Redesigning a nanobody against a Burkholderiales acyl-CoA dehydrogenase

The target is an acyl-CoA dehydrogenase from Burkholderiales, possibly a single domain of it: MPHKRFTTLEQDQLEWISRFADRLRLEQPAFADENRSHEANEIARSLWEQPDWRVLDPHAAAERWIEQQAAH

The starting nanobody, numbered sequentially rather than by an antibody scheme: QVQLVESGGGLVQAGGSLRLSCAASGRTEGIYSMAWFRQAPGKEREFVAAVKRSGSTYYADSVKGRFTISRDNAKNTVFLQMNSLKPEDTAVYYCAAYLPYDSSSRYSSGIYWGQGTQVTVSS

Modelled complex:
Amino acid sequence: MPHKRFTTLEQDQLEWISRFADRLRLEQPAFADENRSHEANEIARSLWEQPDWRVLDPHAAAERWIEQQAAH
Amino acid sequence: QVQLVESGGGLVQAGGSLRLSCAASGRTEGIYSMAWFRQAPGKEREFVAAVKRSGSTYYADSVKGRFTISRDNAKNTVFLQMNSLKPEDTAVYYCAAYLPYDSSSRYSSGIYWGQGTQVTVSS
């Protein structure tokens, strides 16, 4: 792949996904399993595409997501 | 607690411009992002634009190229410059502020909303 400078938005996306996924793995041990660890990143990537989630601090977003799962 | 005060709404003819302001006060330290949403009568609230603490901005497709969001970090104020206004832009515009997560404090992350400012675009 050619070298590419990430834009501010791309850097923000990468950081958001990483921080969301790290928080989710910390709070939900099932996502810390090596075989399921990628699922936290997939959830984060999907939520990033939604404006109501993207505006949230990623740790706050992870807590909100967890709360929504527990409510059902 | 964060208080948000919107201003700058009004009546304007199609093709005109308006500049909305939203000033945040109270516990504004480290606001993660600020955004504008809008809601027309009988419709669901719709995202318009956001600016993050990082400086990143993003827009709904319906306003790209016409609206510009900017932030004055010194005053915790966000602006929405609305150009080339259309009748379908008629709505109440709401400012929102999103606080960072803080696990060590009862000041958990929150979403704070202004009371809205009416924008009416006549044909």

All structures and binding outcomes here are computed predictions, not measurements.

1. The first candidate makes two CDR3 substitutions, L99N and Y101F, and ranks far below the starting design, which remains the parent. In the parent, L99 only grazes target D57, while Y101 hydrogen-bonds to target R23 and lies against H59, A60 and E63. The candidate has no reliable pose, so the two changes cannot be told apart.

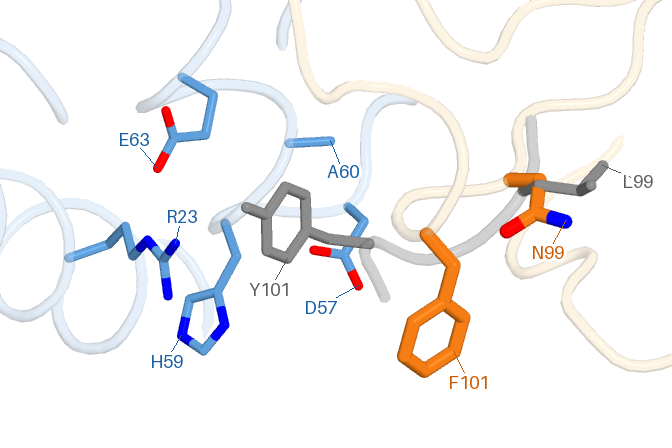
L99N and Y101F overlaid on the parent's pose, with old side chains gray, new ones orange, and target R23, D57, H59, A60 and E63 blue. Only one of the repeated predictions is pictured each time, with dashes for its possible hydrogen bonds; a bond that most other predictions lack is treated as absent in the text.

2. G30S in CDR1 and S54T in CDR2 leave the ranking about level, and the parent stays. Position 30 has no lasting target contact with either side chain, and position 54 only brushes target T8 and D12. A salt bridge from framework R45 to target D52 disappears, apparently at little cost.

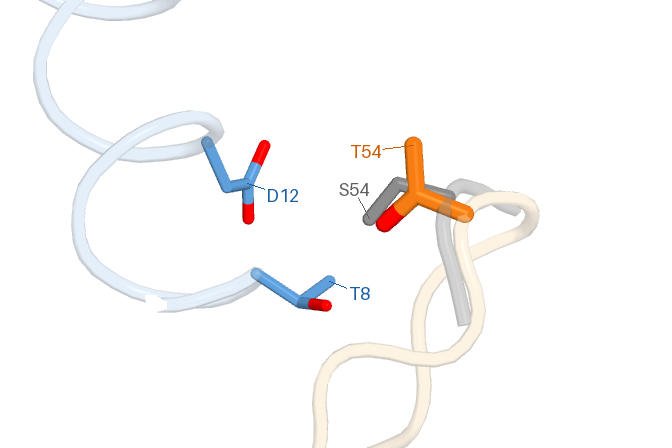
S54T beside target T8 and D12.

3. With S54A and S56E in CDR2, predicted affinity is much lower. The parent's S56 rests on target T8 and L9, and its S54 sits near D12. The candidate gives no dependable pose. A glutamate so close to the target's acidic D12 may be repelled, though the lost hydroxyl at 54 could also matter.

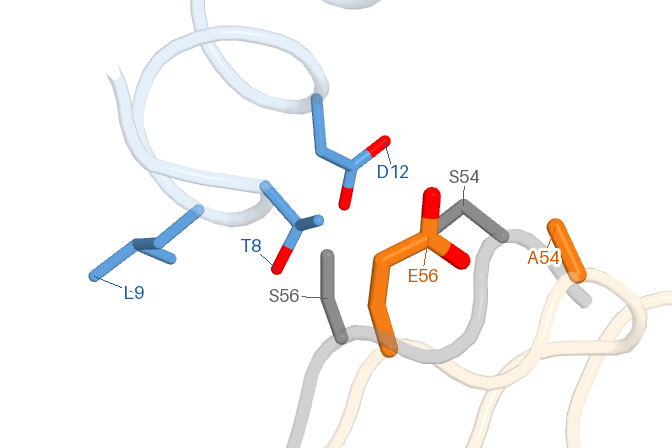
S54A and S56E with target T8, L9 and D12.

4. P100L in CDR3 outperforms the parent in silico and takes its place. Leucine, like proline, hardly reaches target D57, so direct contact does not explain the gain. Binder Y101 now packs against D57, while I111 eases off target L56. Removing proline's backbone constraint may let the loop settle differently.

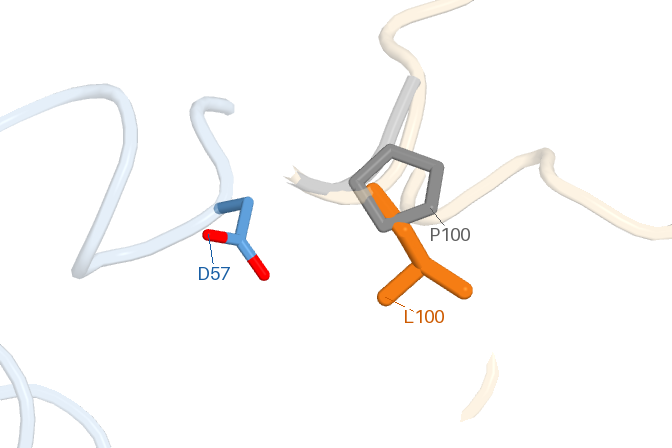
P100L next to target D57.

5. Pairing L100I with I111Y, both in CDR3, brings no real change in predicted affinity, so neither is kept. Isoleucine at 100 is as marginal to target D57 as leucine was. At 111, faint contact with target L56 and R64 becomes faint contact with R64 alone, and the ring finds nothing substantial to cover.

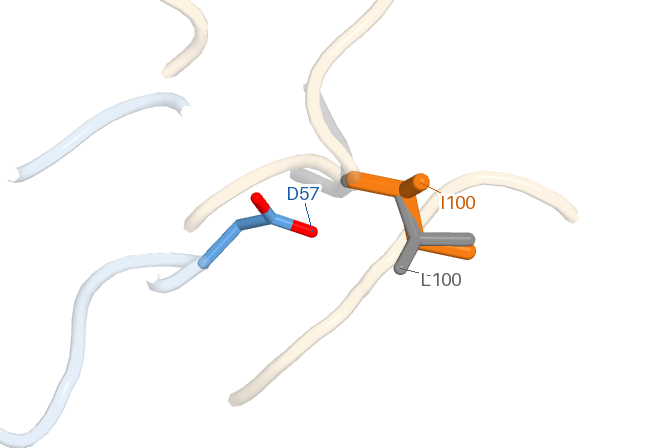
L100I next to target D57.

6. A50I, alone in CDR2, underperforms badly in silico. The alanine just skims target V55, and with isoleucine no convincing pose emerges. The likely reading is that this spot has too little room for a larger, branched side chain.

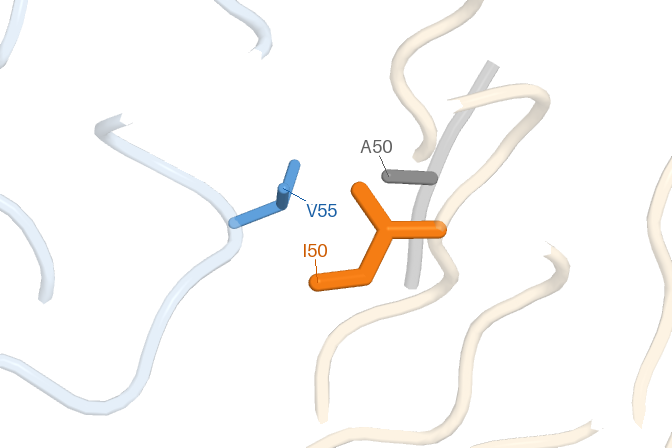
A50I and target V55.

7. The candidate carrying S33F in CDR1 and Y101E in CDR3 ranks lower. Binder S33 had hydrogen-bonded to the backbone of target V55, and Y101 had covered R23, D57, H59, A60 and E63. The nanobody now docks differently, with F33 on target L26, P29 and A32, and E101 making no steady contact. Either change could have displaced it.

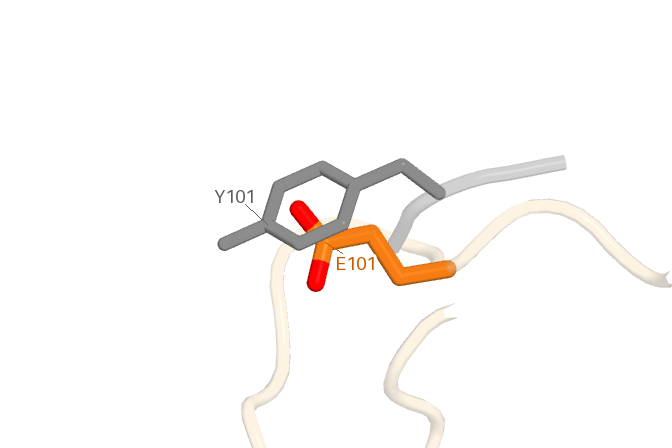
Y101E with the parent overlaid on the new pose, where no target residue is near enough to draw.

8. S56T in CDR2 and Y107R in CDR3 raise predicted affinity, and this candidate becomes the parent. Serine at 56 touched target T8, L9 and D12 and hydrogen-bonded to D12; threonine keeps only the packing on T8 and D12. Binder K52 stops packing on target R54, and neither residue at 107 engages the target steadily. These contacts do not account for the improvement.

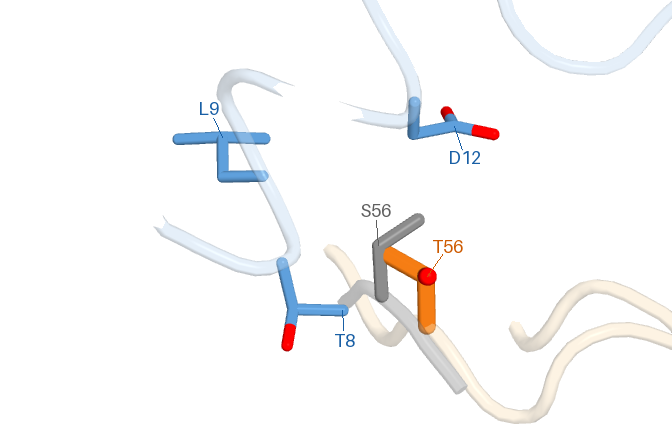
S56T among target T8, L9 and D12.

9. Introducing Y32K in CDR1 and L100K in CDR3 drops the candidate far down the ranking, with no trustworthy pose. The parent's Y32 spreads across target V55, L56, D57 and P58, whereas L100 is peripheral. A flexible, charged lysine is plausibly a poor stand-in for that broad ring, although both changes may contribute.

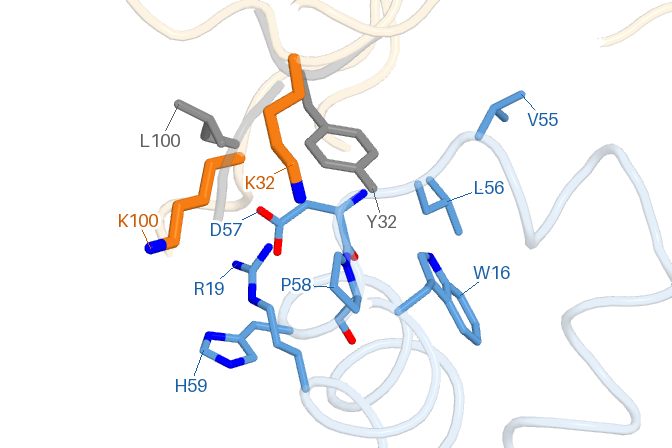
Y32K and L100K overlaid on the parent's pose, with target W16, R19 and V55 through H59.

10. G30S returns alongside I111E in CDR3, and the pair ranks higher, giving a new parent. Position 30 still has no steady contact. At 111, hydrophobic packing on target L56 gives way to a salt bridge with target R64. That charge pairing is the likelier source of the gain, since G30S was part of an unchanged result in candidate 2.

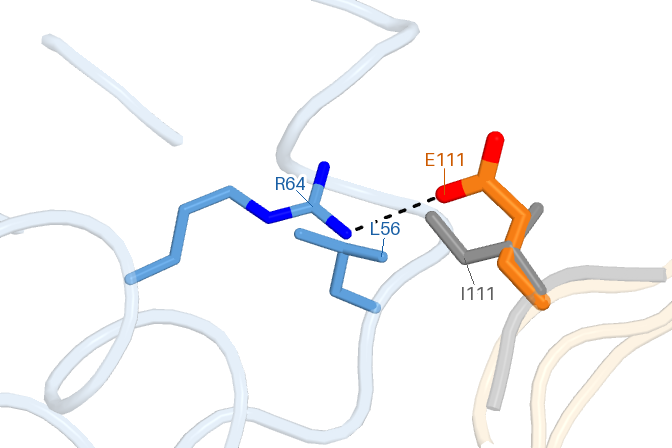
I111E with target L56 and R64.

11. Predicted affinity falls steeply when Y32K is combined with Y58R in CDR2. Besides the Y32 contacts, this puts at risk binder Y58, which lies on target L9, W48 and R54 and hydrogen-bonds to D12. No reliable pose remains. Arginine may be unwelcome beside target R54, but Y32K also appeared in candidate 9 and might suffice.

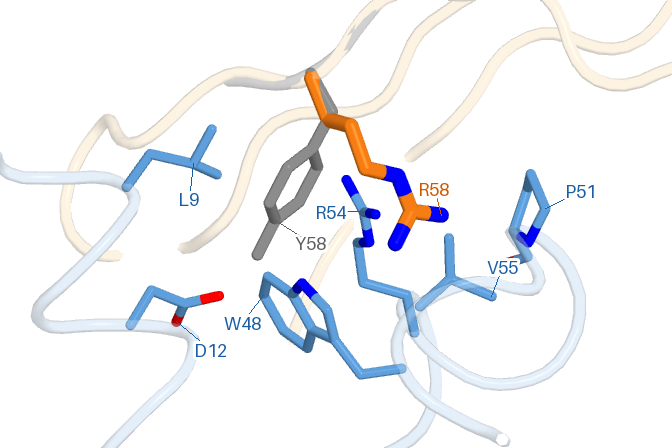
Y58R overlaid on the parent's pose, with target L9, D12, W48, P51, R54 and V55.

12. S33H with Y101T ranks much lower than the parent, and the model cannot place it with confidence. Histidine may crowd the spot where binder S33 bonds to the backbone of target V55. Threonine is probably too short to span target R23, H59, A60 and E63 as Y101 does. As in candidate 7, the two positions change together, leaving the cause open.

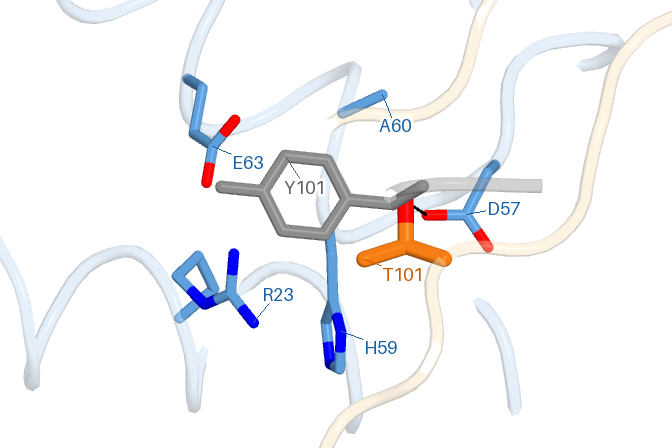
Y101T with target R23, D57, H59, A60 and E63.

13. Y32A together with E111D underperforms by a wide margin in silico. Alanine gives up the tyrosine's coverage of target V55 through P58 and merely grazes D57. The shorter aspartate loses the salt bridge to target R64 in this model. Both sites weaken, and the result fits a need for a large ring at 32.

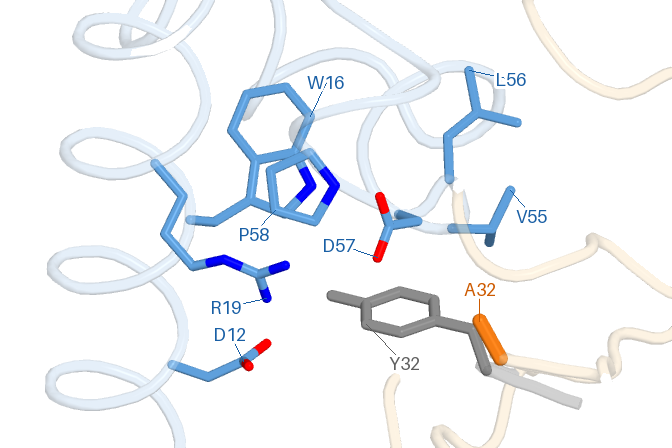
Y32A with target D12, W16, R19 and V55 through P58.

14. For T57P in CDR2 and R107M in CDR3, predicted affinity holds about steady, and the parent is retained. Neither position has lasting target contact before or after. Elsewhere, binder S109 gains a hydrogen bond to target R64 while T56 loses its packing on D12, shifts that may offset each other.

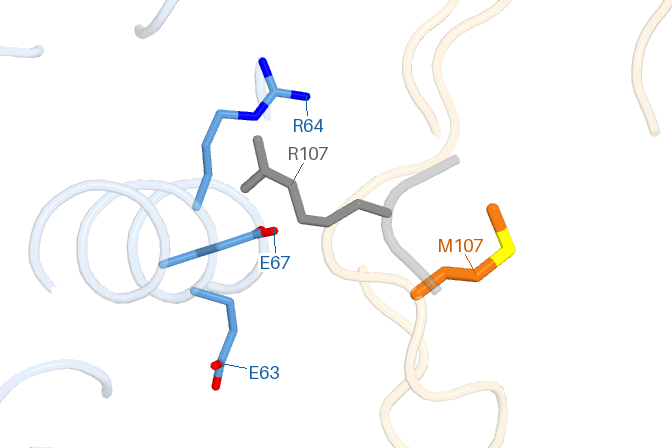
R107M with target E63, R64 and E67.

15. Y58S and L99T together rank below the parent. Serine hydrogen-bonds to target R54 but abandons the ring's packing on L9, W48 and R54, along with its bond to D12. Binder T56 trades packing on target T8 and D12 for a hydrogen bond to D12, and position 99 stays marginal. New polar contacts seem not to replace the lost aromatic surface.

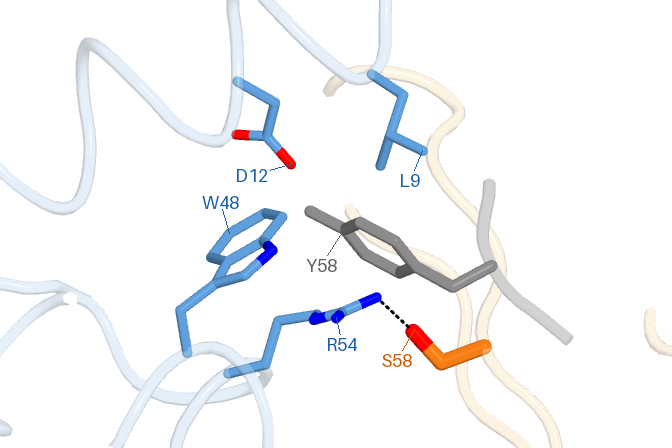
Y58S with target L9, D12, W48 and R54.

16. Y58F, with Y98F in CDR3, outperforms the parent in silico, and both are carried forward. F58 gives up the D12 hydrogen bond and the W48 contact, keeps target L9 and R54, and adds P51 and V55. F98 sits on target V55 and L56 as the tyrosine did, and binder K52 regains its packing on R54. These largely nonpolar patches may suit rings without hydroxyls, though neither substitution is tested alone.

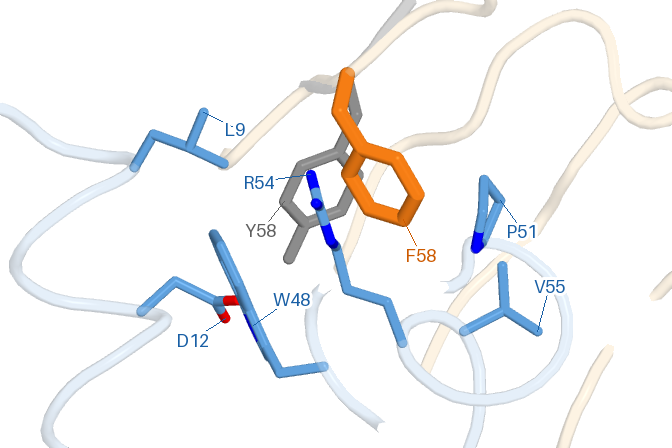
Y58F with target L9, D12, W48, P51, R54 and V55.

17. Changing the same positions again, with F58W and F98R, lowers predicted affinity. Tryptophan holds target R54 and V55 but loses L9 and P51, while binder K52 loses its bond to the R54 backbone and T56 leaves T8. R98 still lies on target V55 and L56, but brings a charge to a hydrophobic patch. Excess bulk, that charge, or both may be responsible.

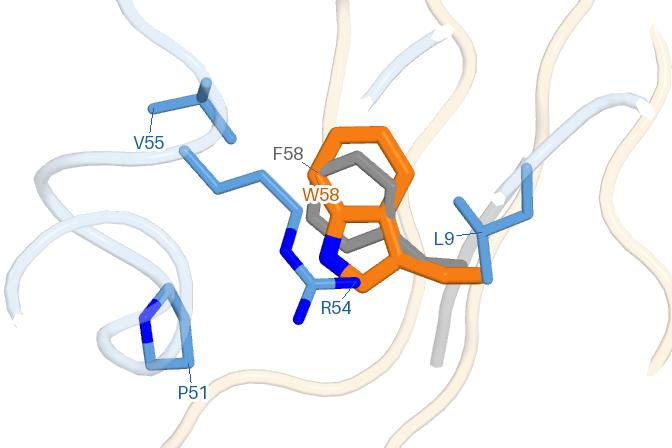
F58W with target L9, P51, R54 and V55.

18. A candidate with Y32S and E111L ranks far lower and yields no credible pose. Serine cannot match the tyrosine's reach across target V55 through P58, and leucine cannot form a salt bridge with R64. Every replacement of Y32 has now come with a large drop, though always beside a second substitution.

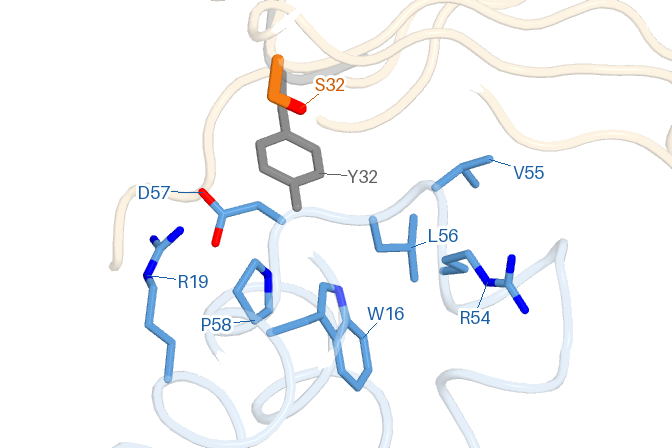
Y32S overlaid on the parent's pose, with target W16, R19 and R54 through P58.

19. Y101F and E111D rank about even with the parent and are not adopted. F101 keeps the backbone hydrogen bond to target D57 and the packing on H59, A60 and E63, and also touches R23. This time D111 preserves the salt bridge to R64. In hindsight, that casts suspicion on L99N in candidate 1 and Y32A in candidate 13, although their parents differed.

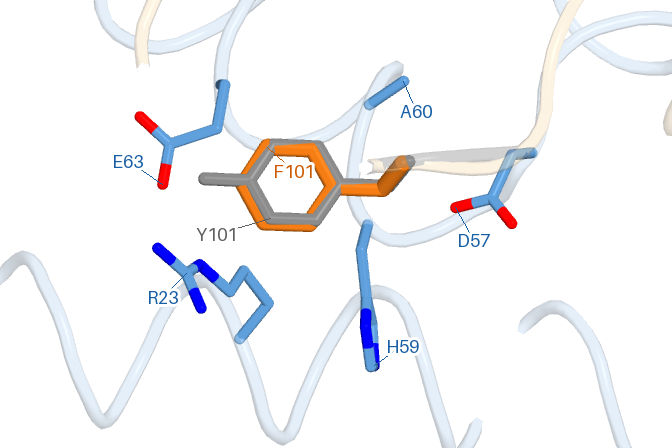
Y101F with target R23, D57, H59, A60 and E63.

The best design is candidate 16, which carries G30S, S56T, Y58F, Y98F, P100L, Y107R and I111E. It ranks far above the starting nanobody and has a confidently predicted interface.

Its sequence is: QVQLVESGGGLVQAGGSLRLSCAASGRTESIYSMAWFRQAPGKEREFVAAVKRSGTTFYADSVKGRFTISRDNAKNTVFLQMNSLKPEDTAVYYCAAFLLYDSSSRRSSGEYWGQGTQVTVSS

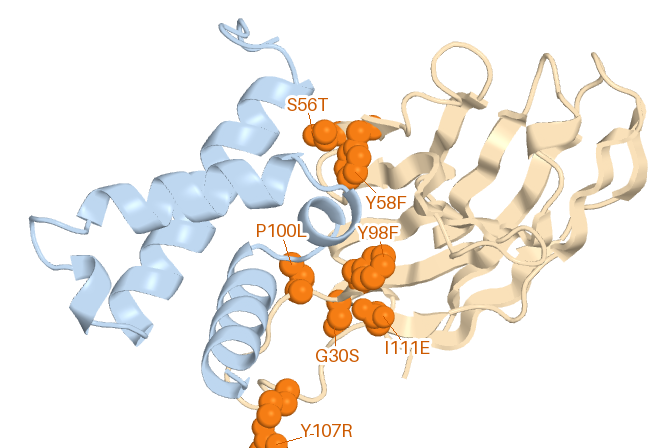
The final complex, with the target pale blue, the nanobody pale orange and side chains that differ from the start as orange spheres.

The predictions favor a binder that surrounds the target's R54 to P58 stretch with aromatic rings. Binder Y32 covers target V55 through P58, F98 lies on V55 and L56, and F58 spans L9, P51, R54 and V55, with framework F47 also on P51. At binder position 101, either tyrosine or phenylalanine serves against target H59, A60 and E63.

Around those rings, the favored polar side chains are a small serine at 33 for the target's V55 backbone, lysine at 52 for D12 and the R54 backbone, and an acid at 111 for R64. Threonine at 56 fits beside target T8 and D12, and leucine is preferred over proline at 100. Binder positions 30, 57 and 107 make no steady contact and appear tolerant.

The predictions argue against added bulk at binder position 50. With less certainty, because the changes came in pairs, they also disfavor bulk at 33, nonaromatic residues at 32, 58, 98 or 101, tryptophan at 58, an acid at 56, and polar replacements for L99.